# Side-chain replacements in a minibinder for a Pseudomonas thioredoxin family protein

Target, a thioredoxin family protein from Pseudomonas: MPEMTILEDVQAARQQLQPVPRPRPCVVLLHVEHCPPCKQLHPEVERVARVTPDVDFFSFQAEGQDALCEELGVVGFPAQVFTDCQGNQNAVVGTNWTRINSALDKLLPEHLRLKPRSP

Starting minibinder, 83 residues: MSEEERLKEKLRKVAKKHGLEDKIIFSPKGSIYIHADINDFSEEQLEDIIEVYRELKKIGKLSSLEKFVLRNLEKRLKELKAQ

A model of the two together, with the target as the first chain:
């Protein structure tokens, strides 16, 4: 079973990217075709999803989704949009796991923060 | 060669100059994507990239997302010059 849910269209992506309160924090991985760093990052995020059960993980191919990317403030790929339970959002672009882990830790209460994850 | 193609080749040369060949991505449809946090770009990298984006905009060959990217590159350059 996949640990990360593939979002099949932009409406499904917009539902998960709503900046509104939610029962569980989430991460949406945005990727495009012909993107070697996206191909590198995707399995790494899948591994993190398997060991991060309190967070919902999604993947969406954002090719051609200019309006969505502009609304999210996403200027590069791969990008991950982190949404906490209060609906606060931020994005991390690229494959820097120090920055990715920092964003992921902010989704969790301080006393539940995990040690930094490496790919 | 069209002016669009010439400018995209110029951007590839800028990418090569700065070691960014795997970070400035051209899709088969001709879209330009940046695989990097633009806050990591140096002032010189930003200046060279912005020059090409502005030329593409002038000839009407930037998508709405690419125009948004240009505005953010320019914002970052302005921040660096203000420090």
């Amino acid at each position: 079973m996949p640990e990360m849910t593939i979002l099949e269209d932009v409406q499904a992506a917009r539902q998960q990217l709503q900046p509104v309160p939610r029962p569980r924090p989430c991460v949406v991985l945005l990727h495009v075709e012909h993107c070697p760093p996206c191909k590198q990052l995707h399995p790494e995020v899948e591994r993190v999803a398997r060991v991060t059960p309190d967070v919902d993980f999604f993947s969406f191919q954002a090719e051609g989704q200019d309006a969505l990317c502009e609304e999210l403030g996403v200027v590069g790929f791969p990008a991950q949009v982190f949404t906490d339970c209060q609906g606060n959002q931020n994005a991390v672009v690229g494959t820097n796991w120090t920055r990715i882990n920092s964003a992921l830790d902010k989704l969790l209460p301080e006393h539940l923060r995990l040690k930094p994850r490496s790919p | 060669m069209s002016e669009e193609e010439r400018l995209k080749e110029k951007l590839r040369k800028v990418a090569k100059k700065h070691g960014l060949e795997d970070k400035i991505i051209f899709s088969p449809k001709g879209s330009i994507y940046i695989h990097a946090d633009i806050n990591d770009f140096s002032e010189e990298q930003l200046e060279d990239i912005i020059e090409v984006y502005r030329e593409l905009k002038k000839i009407g060959k930037l998508s709405s997302l690419e125009k948004f990217v240009l505005r953010n590159l320019e914002k970052r350059l302005k921040e660096l010059k203000a420090q």

The site is built largely from target loops, including V32 to C35 and G73 to F77, with acidic D66 and E70 and basic R99 on helices. The binder meets it with its second strand, nearby loops and its third helix.

All structures and binding effects here are computed, with none measured in the laboratory. Each candidate is made from, and compared with, the best design so far, called the template.

## 1. F to A at position 68

Problem: Does replacing F with A at position 68 enhance binding to the target?

Solution: No, it is predicted to reduce binding. F68, on the binder's third helix, rests against target E70, G73 and V75. Alanine probably leaves that surface uncovered, although the candidate has no reliable bound model to confirm this. The template stays.

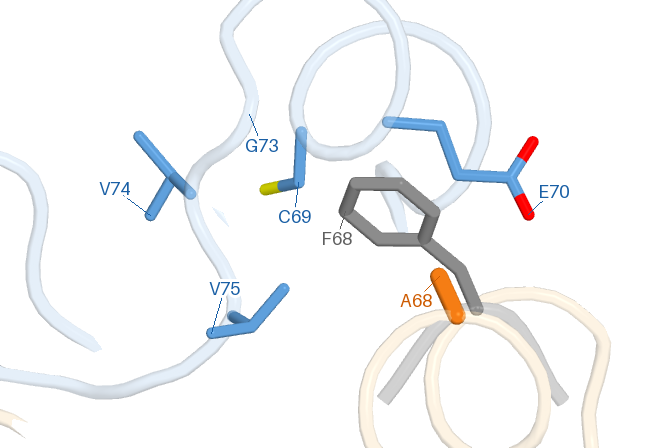
F to A at position 68, with the old side chain gray, the new one orange and target residues, including E70, G73 and V75, blue. Throughout, dashed lines are the polar contacts of just the one model drawn; the discussion ignores those that don't recur across predictions.

## 2. S to E at position 27, A to L at position 36

Problem: Is S to E at position 27, with A to L at position 36, affinity-enhancing or affinity-reducing?

Solution: The pair is expected to be reducing and is dropped. Binder S27, on the first strand, grazes target E63, while loop residue A36 brushes target F77 and V93. Charge repulsion or crowding could be responsible, but the candidate's placement is uncertain and neither replacement is tested alone.

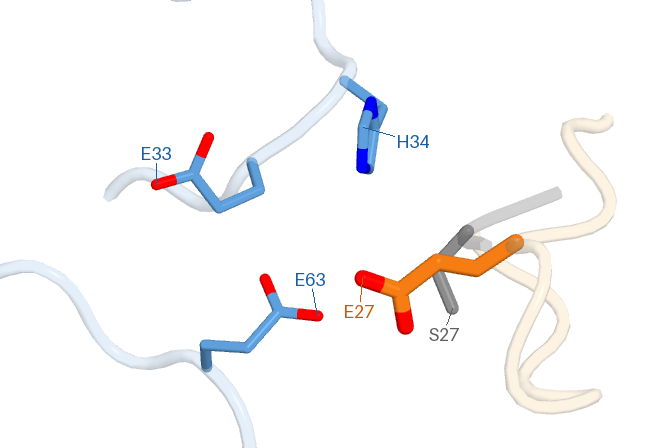
S to E at position 27, with target E33, H34 and E63.

## 3. D to S at position 22, D to F at position 40

Problem: Do D to S at position 22 and D to F at position 40 make the binder stickier?

Solution: No, it is modelled as less sticky, so both loop aspartates stay. Binder D22 only skims target P37, whereas D40 forms a salt bridge with target R99. Phenylalanine cannot supply that charge, a plausible cause, though no dependable complex emerges and either replacement may contribute.

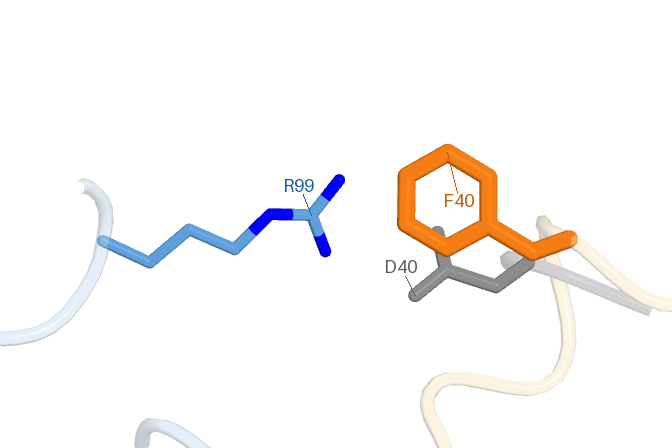
D to F at position 40, with target R99.

## 4. S to A at position 64

Problem: Should S to A at position 64 go into affinity maturation?

Solution: No; it seems to undermine predicted binding. S64, on the binder's third helix, hydrogen-bonds to target D66. Alanine lacks the hydroxyl, which suggests that this polar contact matters, but how the candidate would sit is unresolved.

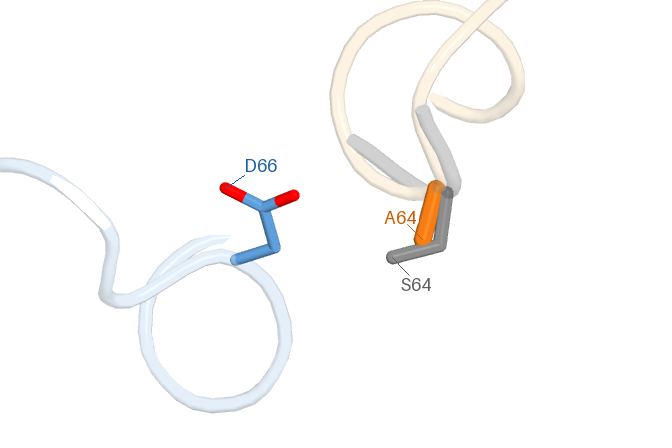
S to A at position 64, beside target D66.

## 5. F to Y at position 68

Problem: Which binds more strongly, the template or the candidate with F to Y at position 68?

Solution: The template is predicted to, and it remains. Tyrosine adds a hydroxyl to the ring that covers target E70, G73 and V75. Burying that polar group may be costly, though there is no trustworthy bound structure in which to check.

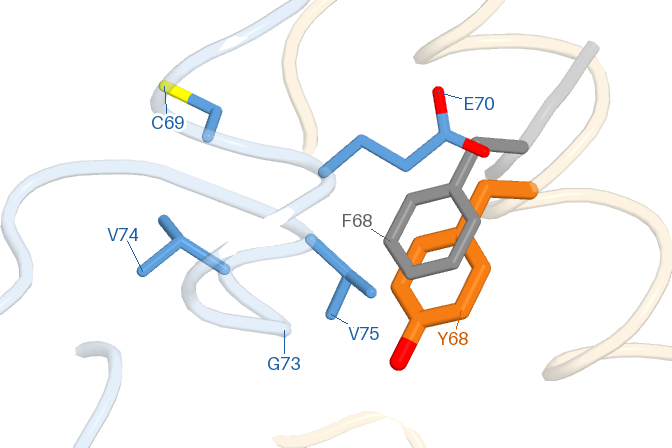
F to Y at position 68, with target E70, G73 and V75.

## 6. F to W at position 68

Problem: Does F to W at position 68 enhance binding?

Solution: No, computed binding is reduced, and F68 stays. The candidate cannot be placed with confidence, but tryptophan may be too bulky for the patch around target G73 and V75. With smaller, more polar and larger side chains all faring worse, the patch seems to suit phenylalanine closely.

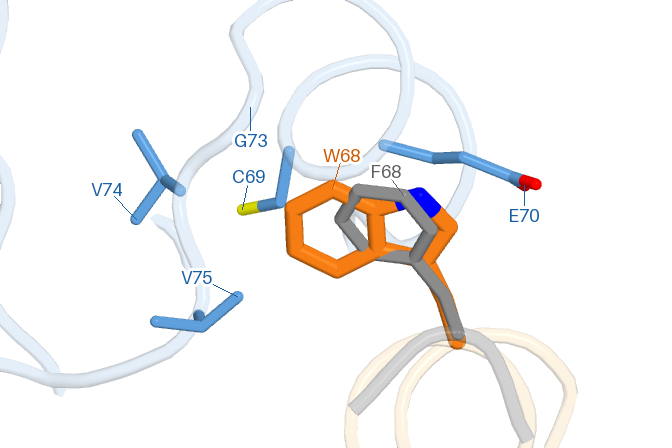
F to W at position 68, with target E70, G73 and V75.

## 7. P to L at position 28

Problem: Is P to L at position 28 expected to enhance or reduce affinity?

Solution: It is expected to reduce it, so proline stays. Binder P28 lies in a loop against target H34. Its rigid ring may both fit the histidine and hold the loop in shape, which flexible leucine might not do. The leucine's own contacts are uncertain.

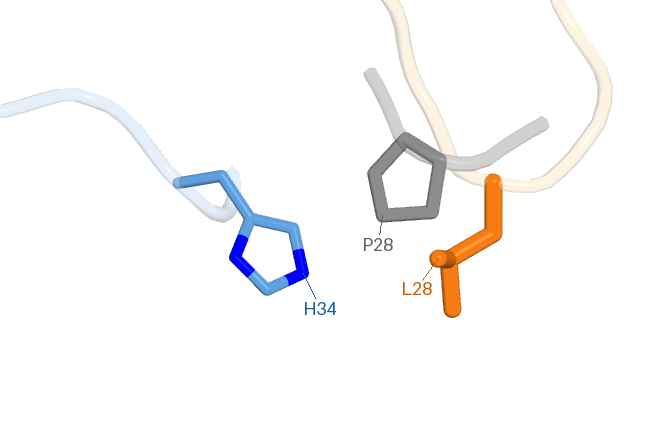
P to L at position 28, beside target H34.

## 8. S to R at position 31, L to M at position 73

Problem: Do S to R at position 31 and L to M at position 73 make the binder stickier?

Solution: Yes, it is predicted to be stickier, and both enter the template. On the second strand, S31 has no lasting target contact, while R31 just reaches target D66. Position 73, on the third helix, makes no steady contact before or after. Binder R71 also loses its salt bridge to target E70. Attraction between R31 and D66 could help, but the credit cannot be divided between the replacements.

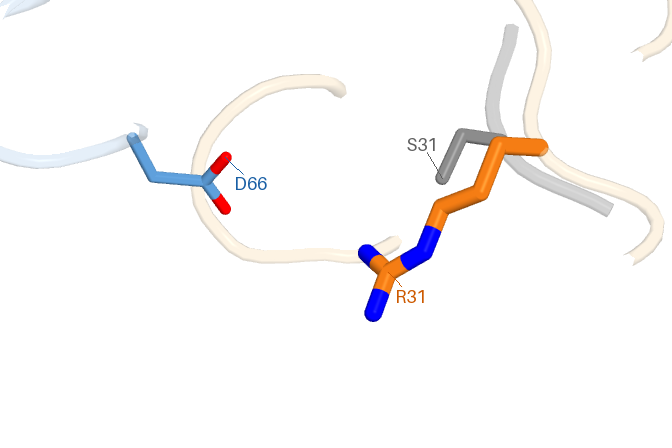
S to R at position 31, with target D66.

## 9. D to N at position 40

Problem: Should D to N at position 40 be carried into affinity maturation?

Solution: No; it seems to undermine modelled binding severely, leaving no reliable bound arrangement. Asparagine is about the size of aspartate but neutral. The likely loss is therefore the charge that pairs this binder loop with target R99.

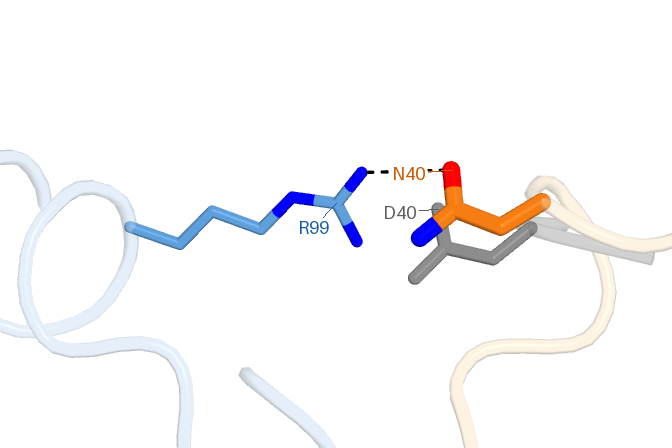
D to N at position 40, with target R99.

## 10. A to T at position 36

Problem: Ranked against the template, does A to T at position 36 bind more or less strongly?

Solution: The candidate appears stronger in prediction and becomes the template. In the binder loop, A36 lightly touches target G76, F77 and V93, while T36 brushes only the last two. Binder S64 also trades its hydrogen bond to target D66 for packing against it. These contacts do not clearly explain the gain.

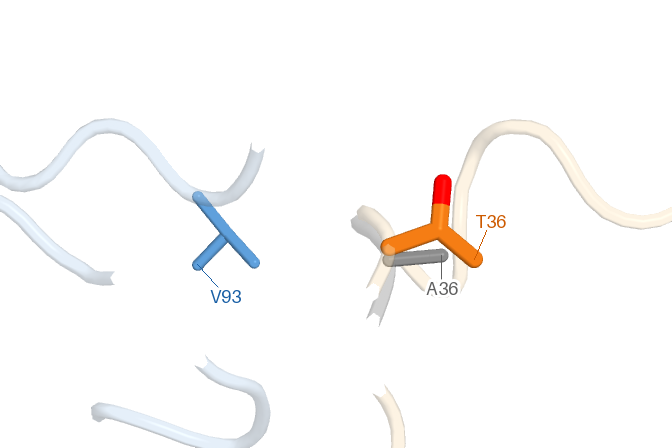
A to T at position 36, with target V93.

## 11. L to I at position 65

Problem: Does L to I at position 65 enhance binding?

Solution: No, predicted binding falls sharply, and leucine stays. Binder L65, on the third helix, nestles against target D66 and C69, and its backbone hydrogen-bonds to D66 and E70. Isoleucine keeps the packing but loses those bonds, and the bond from binder S64 to E70 goes too. Branching nearer the backbone may shift how the helix sits.

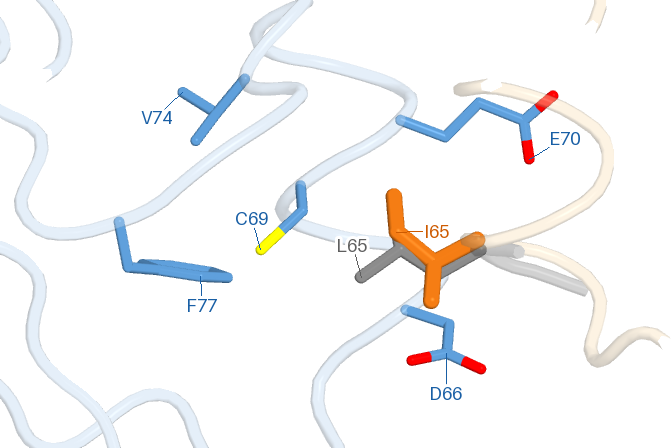
L to I at position 65, with target D66, C69 and E70.

## 12. Y to L at position 33

Problem: Is Y to L at position 33 affinity-enhancing or affinity-reducing?

Solution: It is expected to be strongly reducing and is discarded. Y33, on the binder's second strand, lies against target V32, E63 and F77 and hydrogen-bonds to E63. Leucine retains only V32, apparently lacking both the ring's reach and its hydroxyl. The salt bridge from binder R71 to target E70 returns without making up the loss.

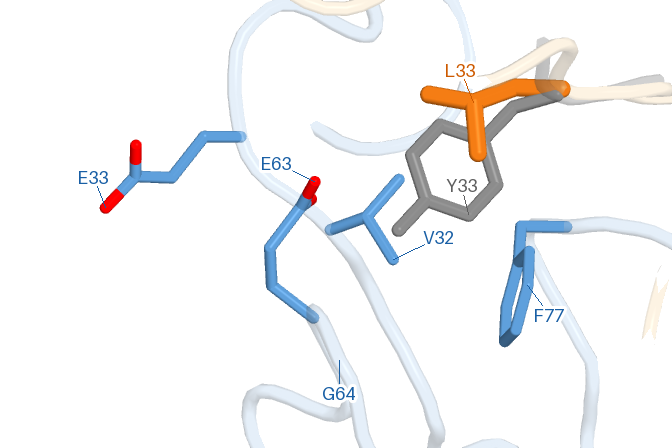
Y to L at position 33, with target V32, E63 and F77.

## 13. D to Q at position 40

Problem: Does D to Q at position 40 make the binder stickier?

Solution: No, it is computed to be far less sticky, so D40 remains. The salt bridge with target R99 dwindles to a glancing contact. Glutamine is longer than asparagine but equally uncharged, which reinforces the inference that polarity alone is insufficient here.

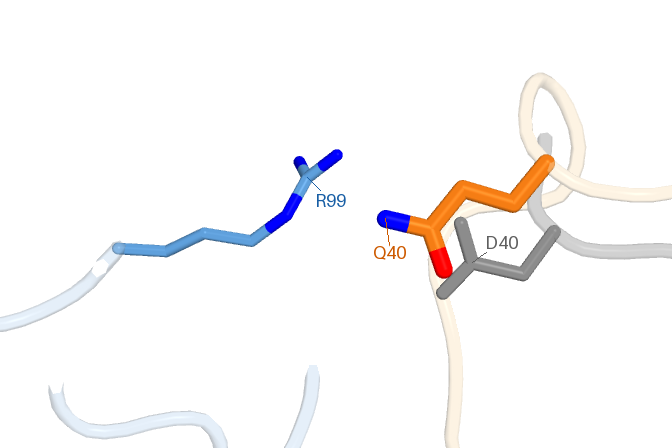
D to Q at position 40, with target R99.

## 14. I to V at position 34, I to F at position 38

Problem: Should I to V at position 34 and I to F at position 38 go into affinity maturation?

Solution: No; together they are predicted to undermine binding badly. Binder I34, on the second strand, shares a backbone-to-backbone hydrogen bond with target F77, and loop residue I38 leans on target V75. Valine could keep that bond but pack differently, while phenylalanine might crowd V75. Without a credible bound model or separate tests, the cause stays open.

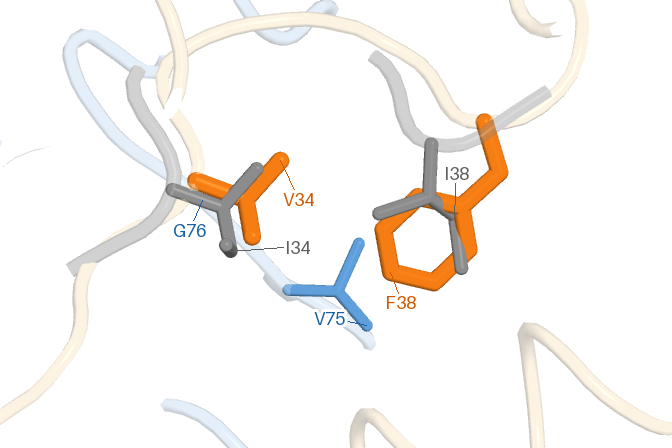
I to V at position 34 and I to F at position 38, with target V75 and G76.

## 15. S to K at position 27

Problem: Which binds more strongly, the candidate with S to K at position 27 or the template?

Solution: The template does in prediction, and it is kept. Where serine only grazes target E63, lysine forms a salt bridge with it and hydrogen-bonds to the backbone of target E33. Binder S64 also switches from packing against target D66 to hydrogen bonding. The added contacts do not explain the decline, though immobilizing and desolvating lysine may cost more than they return.

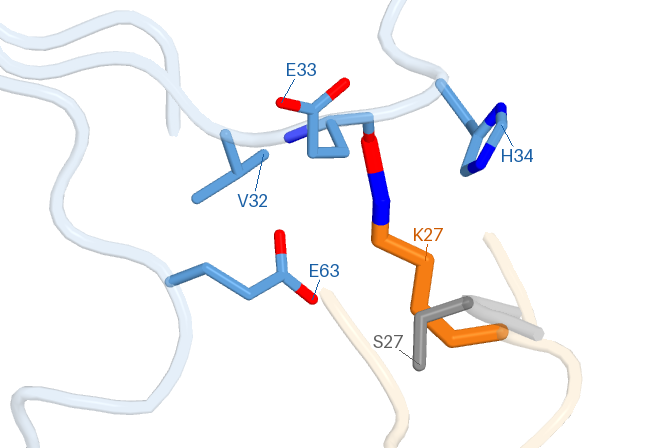
S to K at position 27, with target E33 and E63.

## 16. L to N at position 65

Problem: Does L to N at position 65 enhance binding?

Solution: No, it greatly reduces modelled binding, and the template is unchanged. Asparagine still touches target D66 but loses C69 and the backbone hydrogen bonds to D66 and E70. Target E70 also loses its bond with binder S64 and pairs with binder R71. As with isoleucine, the result suggests that leucine's particular nonpolar shape seats this helix.

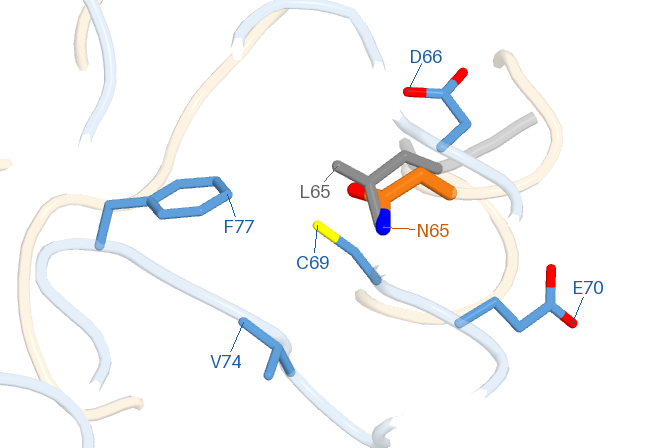
L to N at position 65, with target D66, C69 and E70.

## 17. H to G at position 35

Problem: Is H to G at position 35 expected to enhance or reduce affinity?

Solution: It is expected to enhance it greatly, and it joins the template. Binder H35, in the loop after the second strand, presses against target C35, P37 and F77, whereas glycine hardly reaches the last two. Elsewhere, binder D22 now meets target P36, binder I25 meets target C35, and binder S27 hydrogen-bonds to target E63. Removing the side chain, or freeing the backbone, may let neighbouring parts of the binder settle closer.

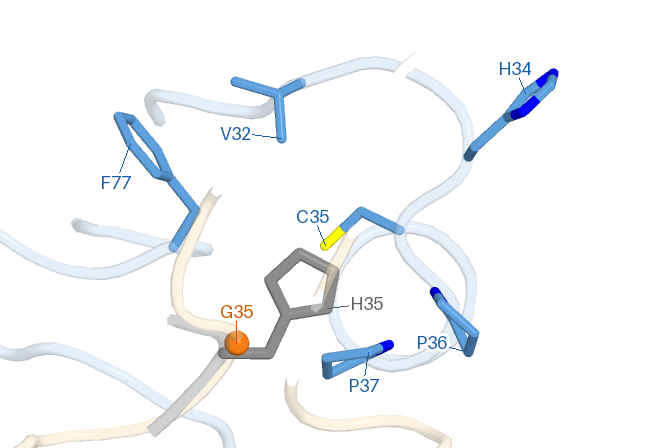
H to G at position 35, with target C35, P36, P37 and F77.

## What does this target want from a binder?

The best design is candidate 17, carrying S to R at position 31, H to G at position 35, A to T at position 36 and L to M at position 73. Its predicted binding is far better than the starting design's, and its interface is modelled with confidence.

Final sequence: MSEEERLKEKLRKVAKKHGLEDKIIFSPKGRIYIGTDINDFSEEQLEDIIEVYRELKKIGKLSSLEKFVLRNMEKRLKELKAQ

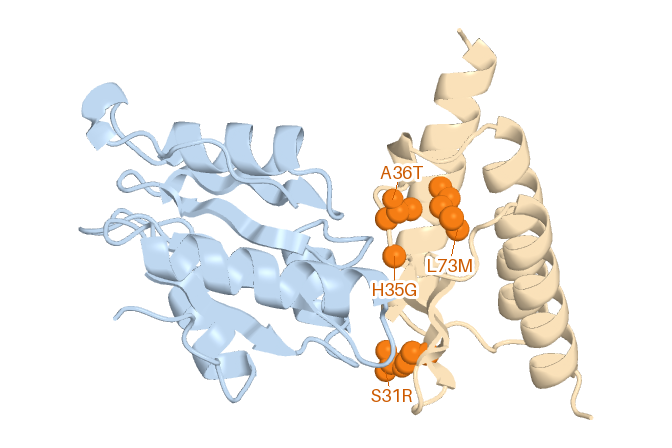
The whole final complex, with the target pale blue, the binder pale orange and the side chains that differ from the start as orange spheres.

The predictions favor closely matched side chains at three binder positions: tyrosine at 33 against target V32, E63 and F77, leucine at 65 against target D66 and C69, and phenylalanine at 68 over target E70, G73 and V75. In support, the backbone of binder I34 bonds to target F77, binder I38, V69 and N72 gather around target V75, and binder P28 rests on target E33 and H34.

Among polar contacts, they favor a negative charge at binder position 40 facing target R99, and serines at 27 and 64 facing the target's acidic residues. They also favor glycine over histidine at 35 and, for unclear reasons, threonine over alanine at 36. Binder R31 forms a salt bridge with target D66 in the final model, although its benefit is seen only together with M73.

The predictions argue against neutralizing position 40, removing the ring at 33, lengthening the side chain at 27, or assuming that a similar residue will serve at 65 or 68. They seem to favor the fit of the whole surface over the contacts of any single side chain.